Target, a helix-turn-helix DNA binding domain protein: MTTIAARPLNVIANEIKRDWAKPFYGAAPYLDAMAALGDIDERYGCYSAEFIVLGFLANSGSWRGQVARRIKKELTDILG

Starting antibody Fv: VH: EVTLKESGPALVKPTQTLTLTCTFSGFSLSTPGVIVGWIRQPPGKALEWLANIFAEDPKRYNPSLKNRLTISKDTSKNQVVLTMTNMDPVDTATYYCARNQDGIFYVWGQGTMVTVSS VL: DIQMTQSPSSLSASVGDRVTITCLASEDIDDYLAWYQQKPGKAPKLLIYAADTLQSGVPSRFSGSGSGTDYTLTISSLQPEDFATYYCQQQKRLPSTFGGGTKVEIK

Predicted complex (target, then binder):
Amino acid sequence: MTTIAARPLNVIANEIKRDWAKPFYGAAPYLDAMAALGDIDERYGCYSAEFIVLGFLANSGSWRGQVARRIKKELTDILG
Amino acid sequence: EVTLKESGPALVKPTQTLTLTCTFSGFSLSTPGVIVGWIRQPPGKALEWLANIFAEDPKRYNPSLKNRLTISKDTSKNQVVLTMTNMDPVDTATYYCARNQDGIFYVWGQGTMVTVSS
Amino acid sequence: DIQMTQSPSSLSASVGDRVTITCLASEDIDDYLAWYQQKPGKAPKLLIYAADTLQSGVPSRFSGSGSGTDYTLTISSLQPEDFATYYCQQQKRLPSTFGGGTKVEIK
């Protein structure tokens, strides 16, 4: 089970920042929060990591391309 | 159905503080990624964005007005409150709140006219 | 700040005419552009977002086009109910800014 564990959210966030260097301002706070998170079960202040990831996805509509599609699917899979 | 409605005083004297409340239904600020914003429009002039508040409580203000603006929310009441200090006659405008997601103001309130005069 | 220059400031046209309104952004806004219709005494109504995507419930005679800094709203066959002022808005960067408006009058 552990050998296929999801990538940490901060690792995913760093890849997002490389592909989306100037992220949409509505997504930027979520991306910054994801960079401070590891496991999907963690919390960011009073918000769950799930809430943060959902907020990112809801405001990432303008982030396009193959990397964007792959990572959005990866995040959706992590959410379950 | 999503609706928003602005409320507050119709008349404010110069130097006073304006407090506006946006009451909405059909959505909640407990929904991830939802943004509520305030926009104003002086009579016969263009629209001007004032502030946004995210469901997660980040706040963003128009830099030209940031020293005068405070935005807050009460999720249990489905309300967002805008406070603007040191009002001046040039601030006379219709004030709107609107639901924003992904940068788009999808649904607007009907607006409330605020006149600033002595 | 990104400045939005909208033209013309007003126009008169007849029912059935094709109407074109333009917005120029002071820098590339990467299709982060919305178009709104506003009738007197009413709130703005979203017509088009992402430069070219028609909002649900908006008649197909409205269309958006353009890229980079140059954007256009077209009404293919003007109807009496299209008398209004039209605004563009960029949402790429804060502060979000609007064009000065185009008042469309029916002859």
């Amino acid at each position: 089970m552990t050998t296929i564990a999801a990538r940490p959210l901060n690792v995913i966030a760093n890849e997002i920042k490389r592909d989306w260097a100037k992220p949409f301002y509505g997504a930027a706070p979520y991306l910054d929060a994801m960079a401070a998170l590891g496991d999907i079960d963690e919390r960011y202040g009073c918000y769950s990591a799930e809430f943060i990831v959902l907020g990112f996805l809801a405001n990432s509509g303008s982030w396009r391309g193959q990397v964007a599609r792959r990572i959005k699917k990866e995040l959706t899979d992590i959410l379950g | 159905e999503v609706t928003l409605k602005e409320s507050g005083p119709a008349l404010v004297k110069p130097t006073q503080t304006l407090t506006l409340t946006c009451t909405f239904s059909g959505f909640s600020l407990s929904t991830p990624g939802v943004i509520v914003g305030w926009i104003r429009q002086p009579p016969g002039k263009a629209l001007e964005w004032l502030a946004n508040i995210f469901a997660e409580d980040p706040k963003r203000y128009n830099p030209s007005l940031k020293n005068r603006l405070t935005i807050s929310k009460d999720t249990s009441k489905n309300q967002v409150v805008l406070t603007m200090t040191n009002m001046d006659p040039v601030d006379t405008a219709t004030y709107y709140c609107a639901r924003n997601q992904d940068g788009i103001f999808y649904v607007w309130g009907q607006g409330t006219m605020v006149t600033v005069s002595s | 700040d990104i400045q939005m220059t909208q033209s013309p400031s007003s126009l008169s046209a007849s029912v059935g005419d094709r109407v074109t309104i333009t917005c120029l952004a002071s820098e590339d806004i990467d299709d982060y552009l919305a178009w709104y219709q506003q009738k007197p005494g009413k709130a703005p109504k979203l017509l088009i977002y992402a430069a070219d995507t028609l909002q649900s419930g908006v008649p197909s005679r409205f269309s958006g086009s353009g890229s980079g800094t140059d954007y256009t709203l077209t009404i293919s066959s003007l109807q009496p109910e299209d008398f209004a002022t039209y605004y563009c808005q960029q949402q790429k960067r804060l502060p979000s800014t609007f064009g000065g408006g185009t008042k469309v009058e029916i002859k």

The site spanned helices and loops. Heavy P32 rested on the target's helical F51 and L54, while CDR-H2 met G26, Y30, Y47 and F51. CDR-H3 reached N59 and G61, and the light chain covered loop residues F24, Y25 and S62.

Antibody residues are marked heavy or light and numbered sequentially along each chain; unmarked residues are the target's. All structures and binding effects here were computed, not measured.

## Design 1: heavy G33→Q

Heavy G33, in CDR-H1, hydrogen-bonded to N59 through its backbone. The predicted outcome of glutamine was a loss of affinity, and the starting Fv remained the parent. No reliable pose emerged, but a backbone this close to the target may leave little room for a side chain.

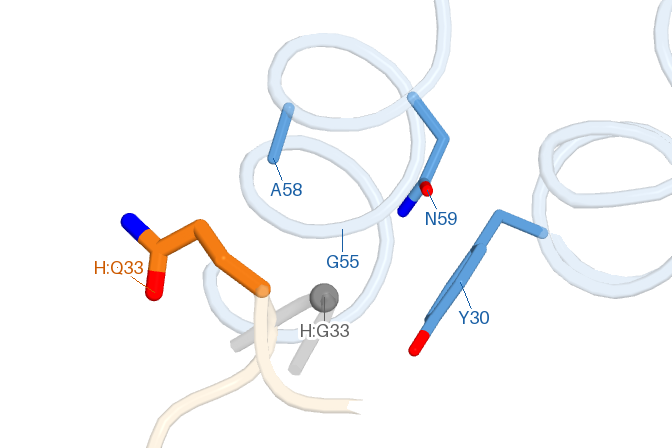
Heavy G33→Q near Y30 and N59, with the old residue gray, the new one orange and target residues blue. Each close-up shows one of several predicted models, with close polar atoms joined by dashes; the description keeps to bonds found in a majority of the models.

## Design 2: light Y32→N + light R93→S

Light Y32 (CDR-L1) lay against F24 and hydrogen-bonded to S62, while light R93 (CDR-L3) grazed Y25. After both swaps, predicted affinity was higher, and this became the parent. Neither new residue made much contact, but bonds appeared elsewhere, including light D30 to R64 and heavy Q101 to the A58 backbone. The interface may have resettled, though this design could not separate the swaps.

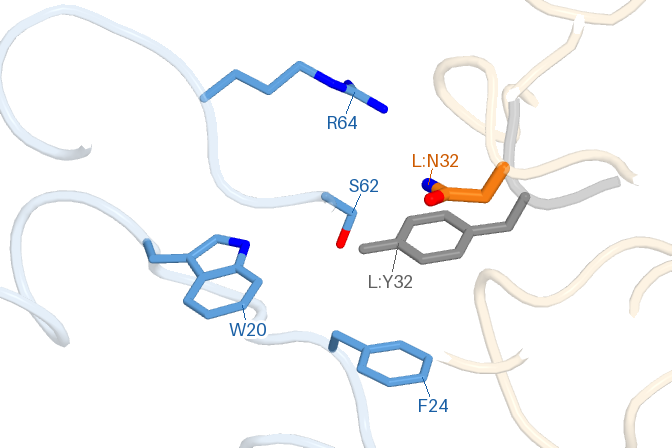
Light Y32→N beside F24, S62 and R64.

## Design 3: heavy Q101→I + heavy G103→W

In CDR-H3, heavy Q101 bonded to the A58 backbone and heavy G103 brushed F24 and Y25. This pair greatly weakened the modelled interaction and was dropped. The pose was uncertain. Isoleucine cannot make that side-chain bond and tryptophan may have crowded the target loop, so either could have been responsible.

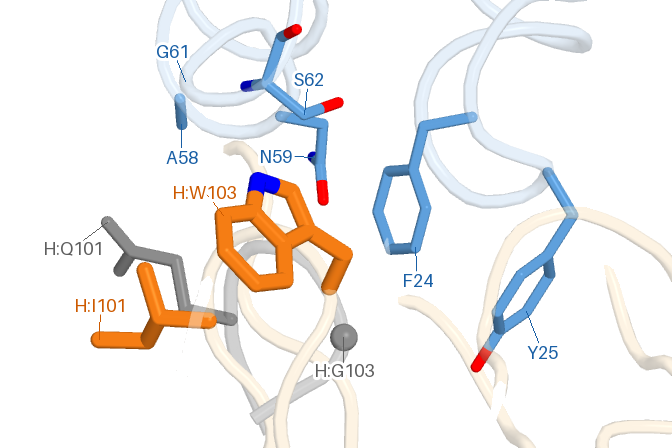
Heavy Q101→I + heavy G103→W among F24, Y25, A58 and N59.

## Design 4: heavy P58→M + heavy D102→E

Heavy P58 (CDR-H2) touched P29, and heavy D102 (CDR-H3) bonded to N59 and the G61 backbone. Introducing both swaps left predicted binding about the same, so the parent stayed. Methionine added contact with Y30 and glutamate with F24, but the bonds from heavy G33 to Y30 and heavy Q101 to A58 disappeared. Gains and losses plausibly cancelled.

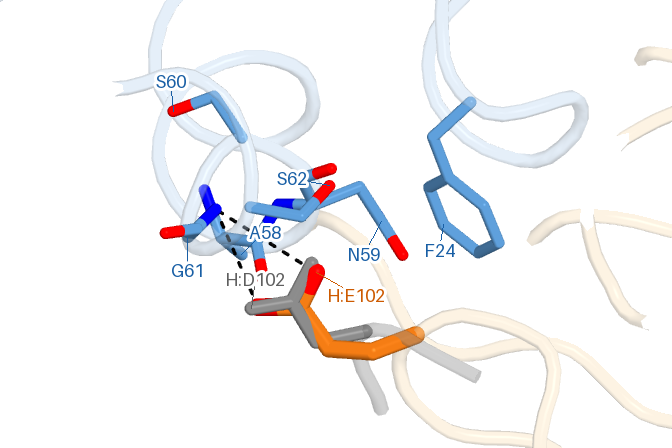
Heavy D102→E with F24, N59 and G61.

## Design 5: heavy P32→L + heavy G103→Y

Heavy P32 (CDR-H1) sat on F51 and L54, while heavy G103 skimmed F24 and Y25. The prediction was a large loss of affinity, and neither swap was kept. There was no dependable pose to inspect. Proline and glycine both shape loops, so either replacement could have distorted the fit.

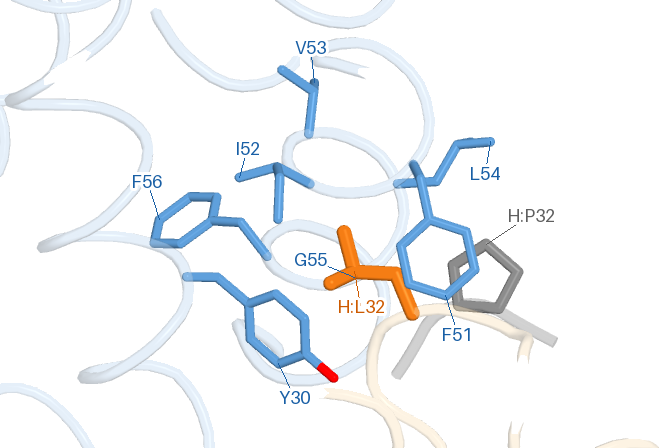
Heavy P32→L, laid onto the parent's pose, near F51 and L54.

## Design 6: heavy V34→I + heavy F54→Y

Heavy V34 (CDR-H1) scarcely reached Y30, and heavy F54 (CDR-H2) lay on G26 and Y30. With these swaps, computed affinity was lower, and the parent stood. Tyrosine gained a bond to the Y25 backbone, isoleucine found no stable contact, and heavy Q101 lost its bond to A58. The extra bulk may have shifted the neighboring loops.

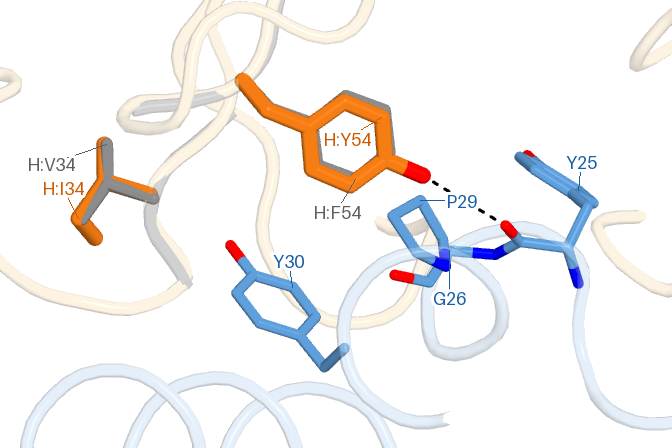
Heavy V34→I + heavy F54→Y beside Y25, G26 and Y30.

## Design 7: heavy P32→N

This swap replaced only the proline resting on F51 and L54. It sharply weakened the predicted interaction and was discarded. No trustworthy pose resulted, but polar asparagine probably suited that hydrophobic patch poorly, and it lacked proline's rigidity.

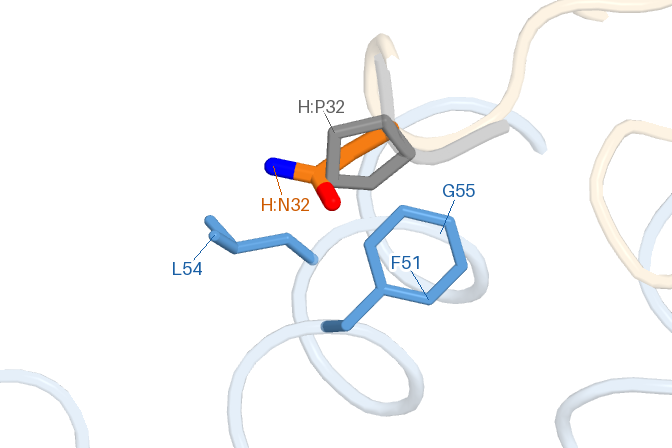
Heavy P32→N facing F51, L54 and G55.

## Design 8: heavy D102→E

Heavy D102, the partner of N59 and G61, was now lengthened by one carbon with no other change. Introducing glutamate lowered predicted binding, so aspartate stayed. The pose was unresolved. The shorter acid may fit this loop better, and heavy P58→M may have offset the cost in design 4.

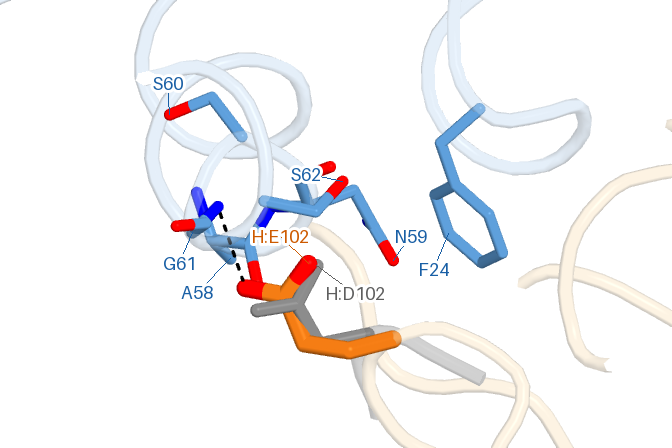
Heavy D102→E alongside N59, S60 and G61.

## Design 9: heavy T31→R + light N32→Y

Heavy T31 (CDR-H1) lightly touched F51, as light N32 did S62 and R64. The computed result was a loss of affinity, leaving the parent in place. Arginine still only grazed F51. Tyrosine regained F24 and S62, but light D30 lost its hydrogen bond and salt bridge to R64, and heavy G33 its bond to Y30. Those losses may have outweighed the restored packing.

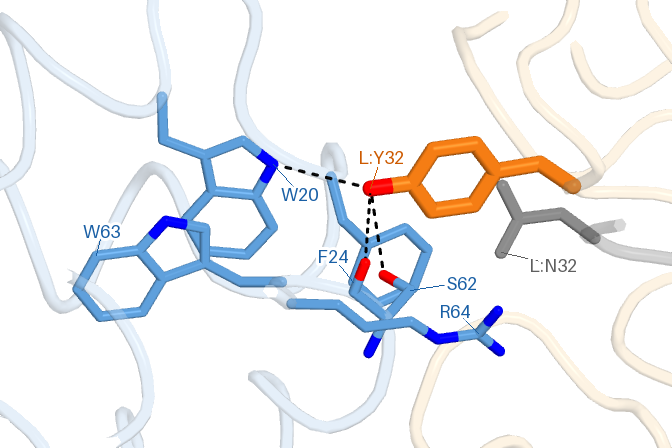
Light N32→Y near F24, S62 and R64.

## Design 10: heavy E56→F

Heavy E56 (CDR-H2) hydrogen-bonded to Y30 and lay among Y30, Y47 and F51. After the swap, modelled affinity was higher, making this the parent. Phenylalanine contacted P29, Y30, Y44, Y47 and I52, and heavy A55 settled against F51. This largely aromatic pocket likely preferred a nonpolar ring to a partly buried charge, even at the price of a hydrogen bond.

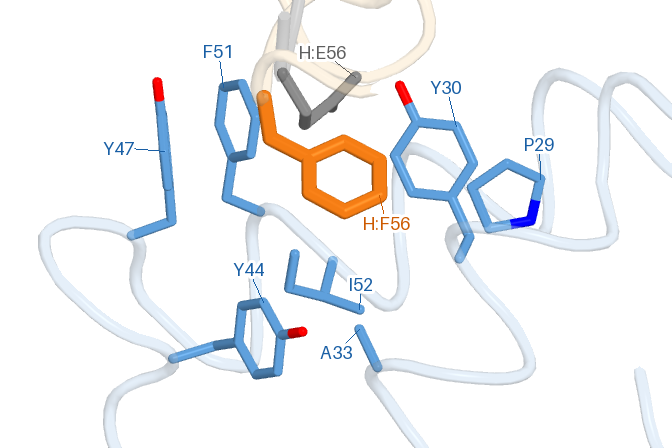
Heavy E56→F among P29, Y30, Y44, Y47 and I52.

## Design 11: heavy Q101→K

Heavy Q101 leaned on A58 and bonded to its backbone. Lysine left the predicted interaction essentially alone, and the parent was unchanged. It made only glancing contact with A58, while heavy F54 traded P29 and Y30 for Y25 and heavy F56 reached A33. The exchanges apparently balanced.

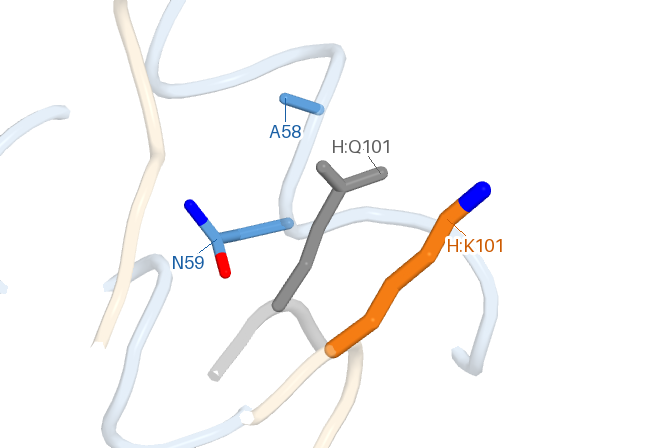
Heavy Q101→K beside A58 and N59.

## Design 12: heavy Q101→K + light K92→D

Heavy Q101 held the A58 backbone, and light K92 (CDR-L3) just reached Y25. Introducing the pair raised predicted binding, and both swaps entered the parent. Heavy K101 kept the A58 bond, while light D92 still only brushed Y25. Comparison with design 11 pointed to the light swap, at least alongside heavy K101. Its contacts did not explain the gain, though an acid may have better suited the target's K22.

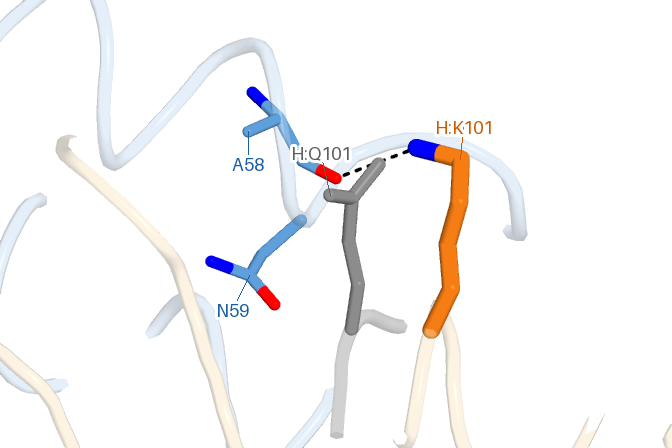
Heavy Q101→K with A58 and N59.

## Design 13: light N32→Y

In this parent, light N32 hydrogen-bonded to R64. The predicted outcome of restoring tyrosine alone was reduced affinity, so asparagine stayed. Tyrosine rested on S62 without the R64 bond. As in design 9, engaging R64 seemed to matter more than aromatic packing here.

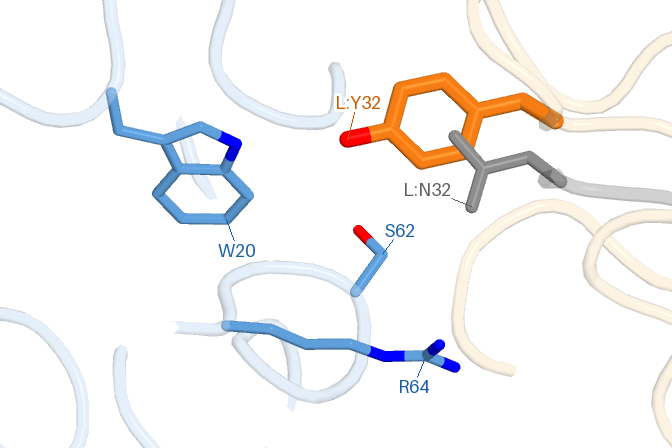
Light N32→Y near W20, S62 and R64.

## Design 14: heavy A55→S

Heavy A55 (CDR-H2) made marginal contact with Y30 and Y47. After the swap, computed affinity was about the same, and alanine was retained. Serine bonded to Y30, perhaps only repaying the cost of taking its hydroxyl out of water.

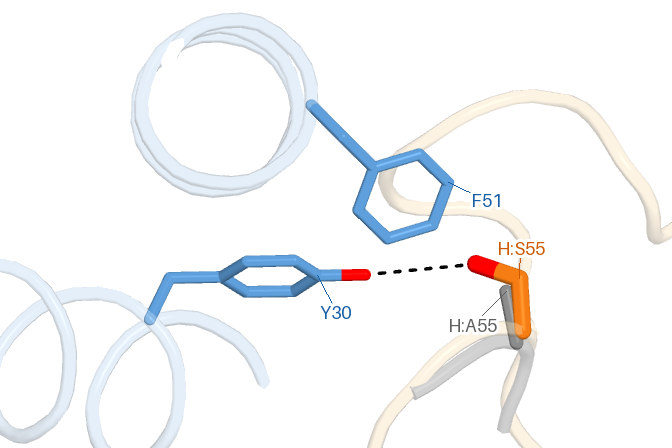
Heavy A55→S beside Y30 and F51.

## Design 15: heavy P58→K

Heavy P58 had no lasting target contact in this parent. Lysine strengthened the predicted interaction and was kept. It lay against P29, as heavy F54 now did, while heavy I35 gained F24 and heavy N52 bonded to Y25. A few contacts lapsed, including heavy F56 with F51. A long, flexible side chain may have let CDR-H2 reseat, consistent with methionine's possible benefit in design 4.

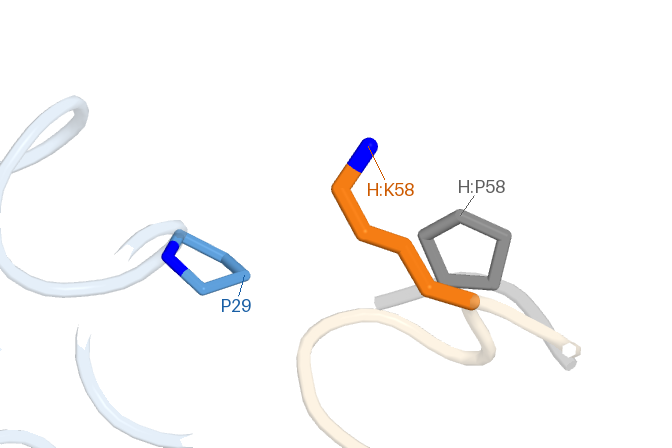
Heavy P58→K next to P29.

## The final design and the target's preferences

Design 15 was the best overall, with far stronger predicted binding than the start. It carried heavy E56→F + heavy P58→K + heavy Q101→K + light Y32→N + light K92→D + light R93→S.

Final Fv: VH: EVTLKESGPALVKPTQTLTLTCTFSGFSLSTPGVIVGWIRQPPGKALEWLANIFAFDKKRYNPSLKNRLTISKDTSKNQVVLTMTNMDPVDTATYYCARNKDGIFYVWGQGTMVTVSS VL: DIQMTQSPSSLSASVGDRVTITCLASEDIDDNLAWYQQKPGKAPKLLIYAADTLQSGVPSRFSGSGSGTDYTLTISSLQPEDFATYYCQQQDSLPSTFGGGTKVEIK

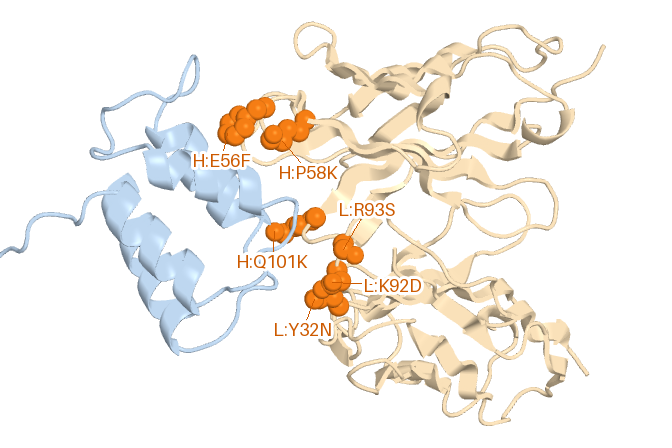
The final complex, with the target pale blue, the antibody pale orange and side chains that differ from the start as orange spheres.

The predictions favored nonpolar contact with the target's helices: phenylalanine at heavy 56 in the pocket around Y30, Y47 and I52, proline at heavy 32 on F51 and L54, and lysine's long chain at heavy 58 beside heavy F54 on P29.

Around that core, they favored polar partners. In the final model, heavy G33 bonded through its backbone to Y30 and N59, heavy N52 and heavy N100 held Y25, and heavy K101 and heavy D102 bonded to the A58 and G61 backbones. Light D92 formed a salt bridge with K22, and a small polar asparagine was preferred at light 32.

The predictions argued against glutamine at heavy 33, asparagine at heavy 32, a lone glutamate swap at heavy 102 and tyrosine at light 32. Large aromatics at heavy 103 and tyrosine at heavy 54 were also suspect, though tested only in pairs. An added hydrogen bond did not by itself signal better predicted binding, so each swap was best judged across the whole interface.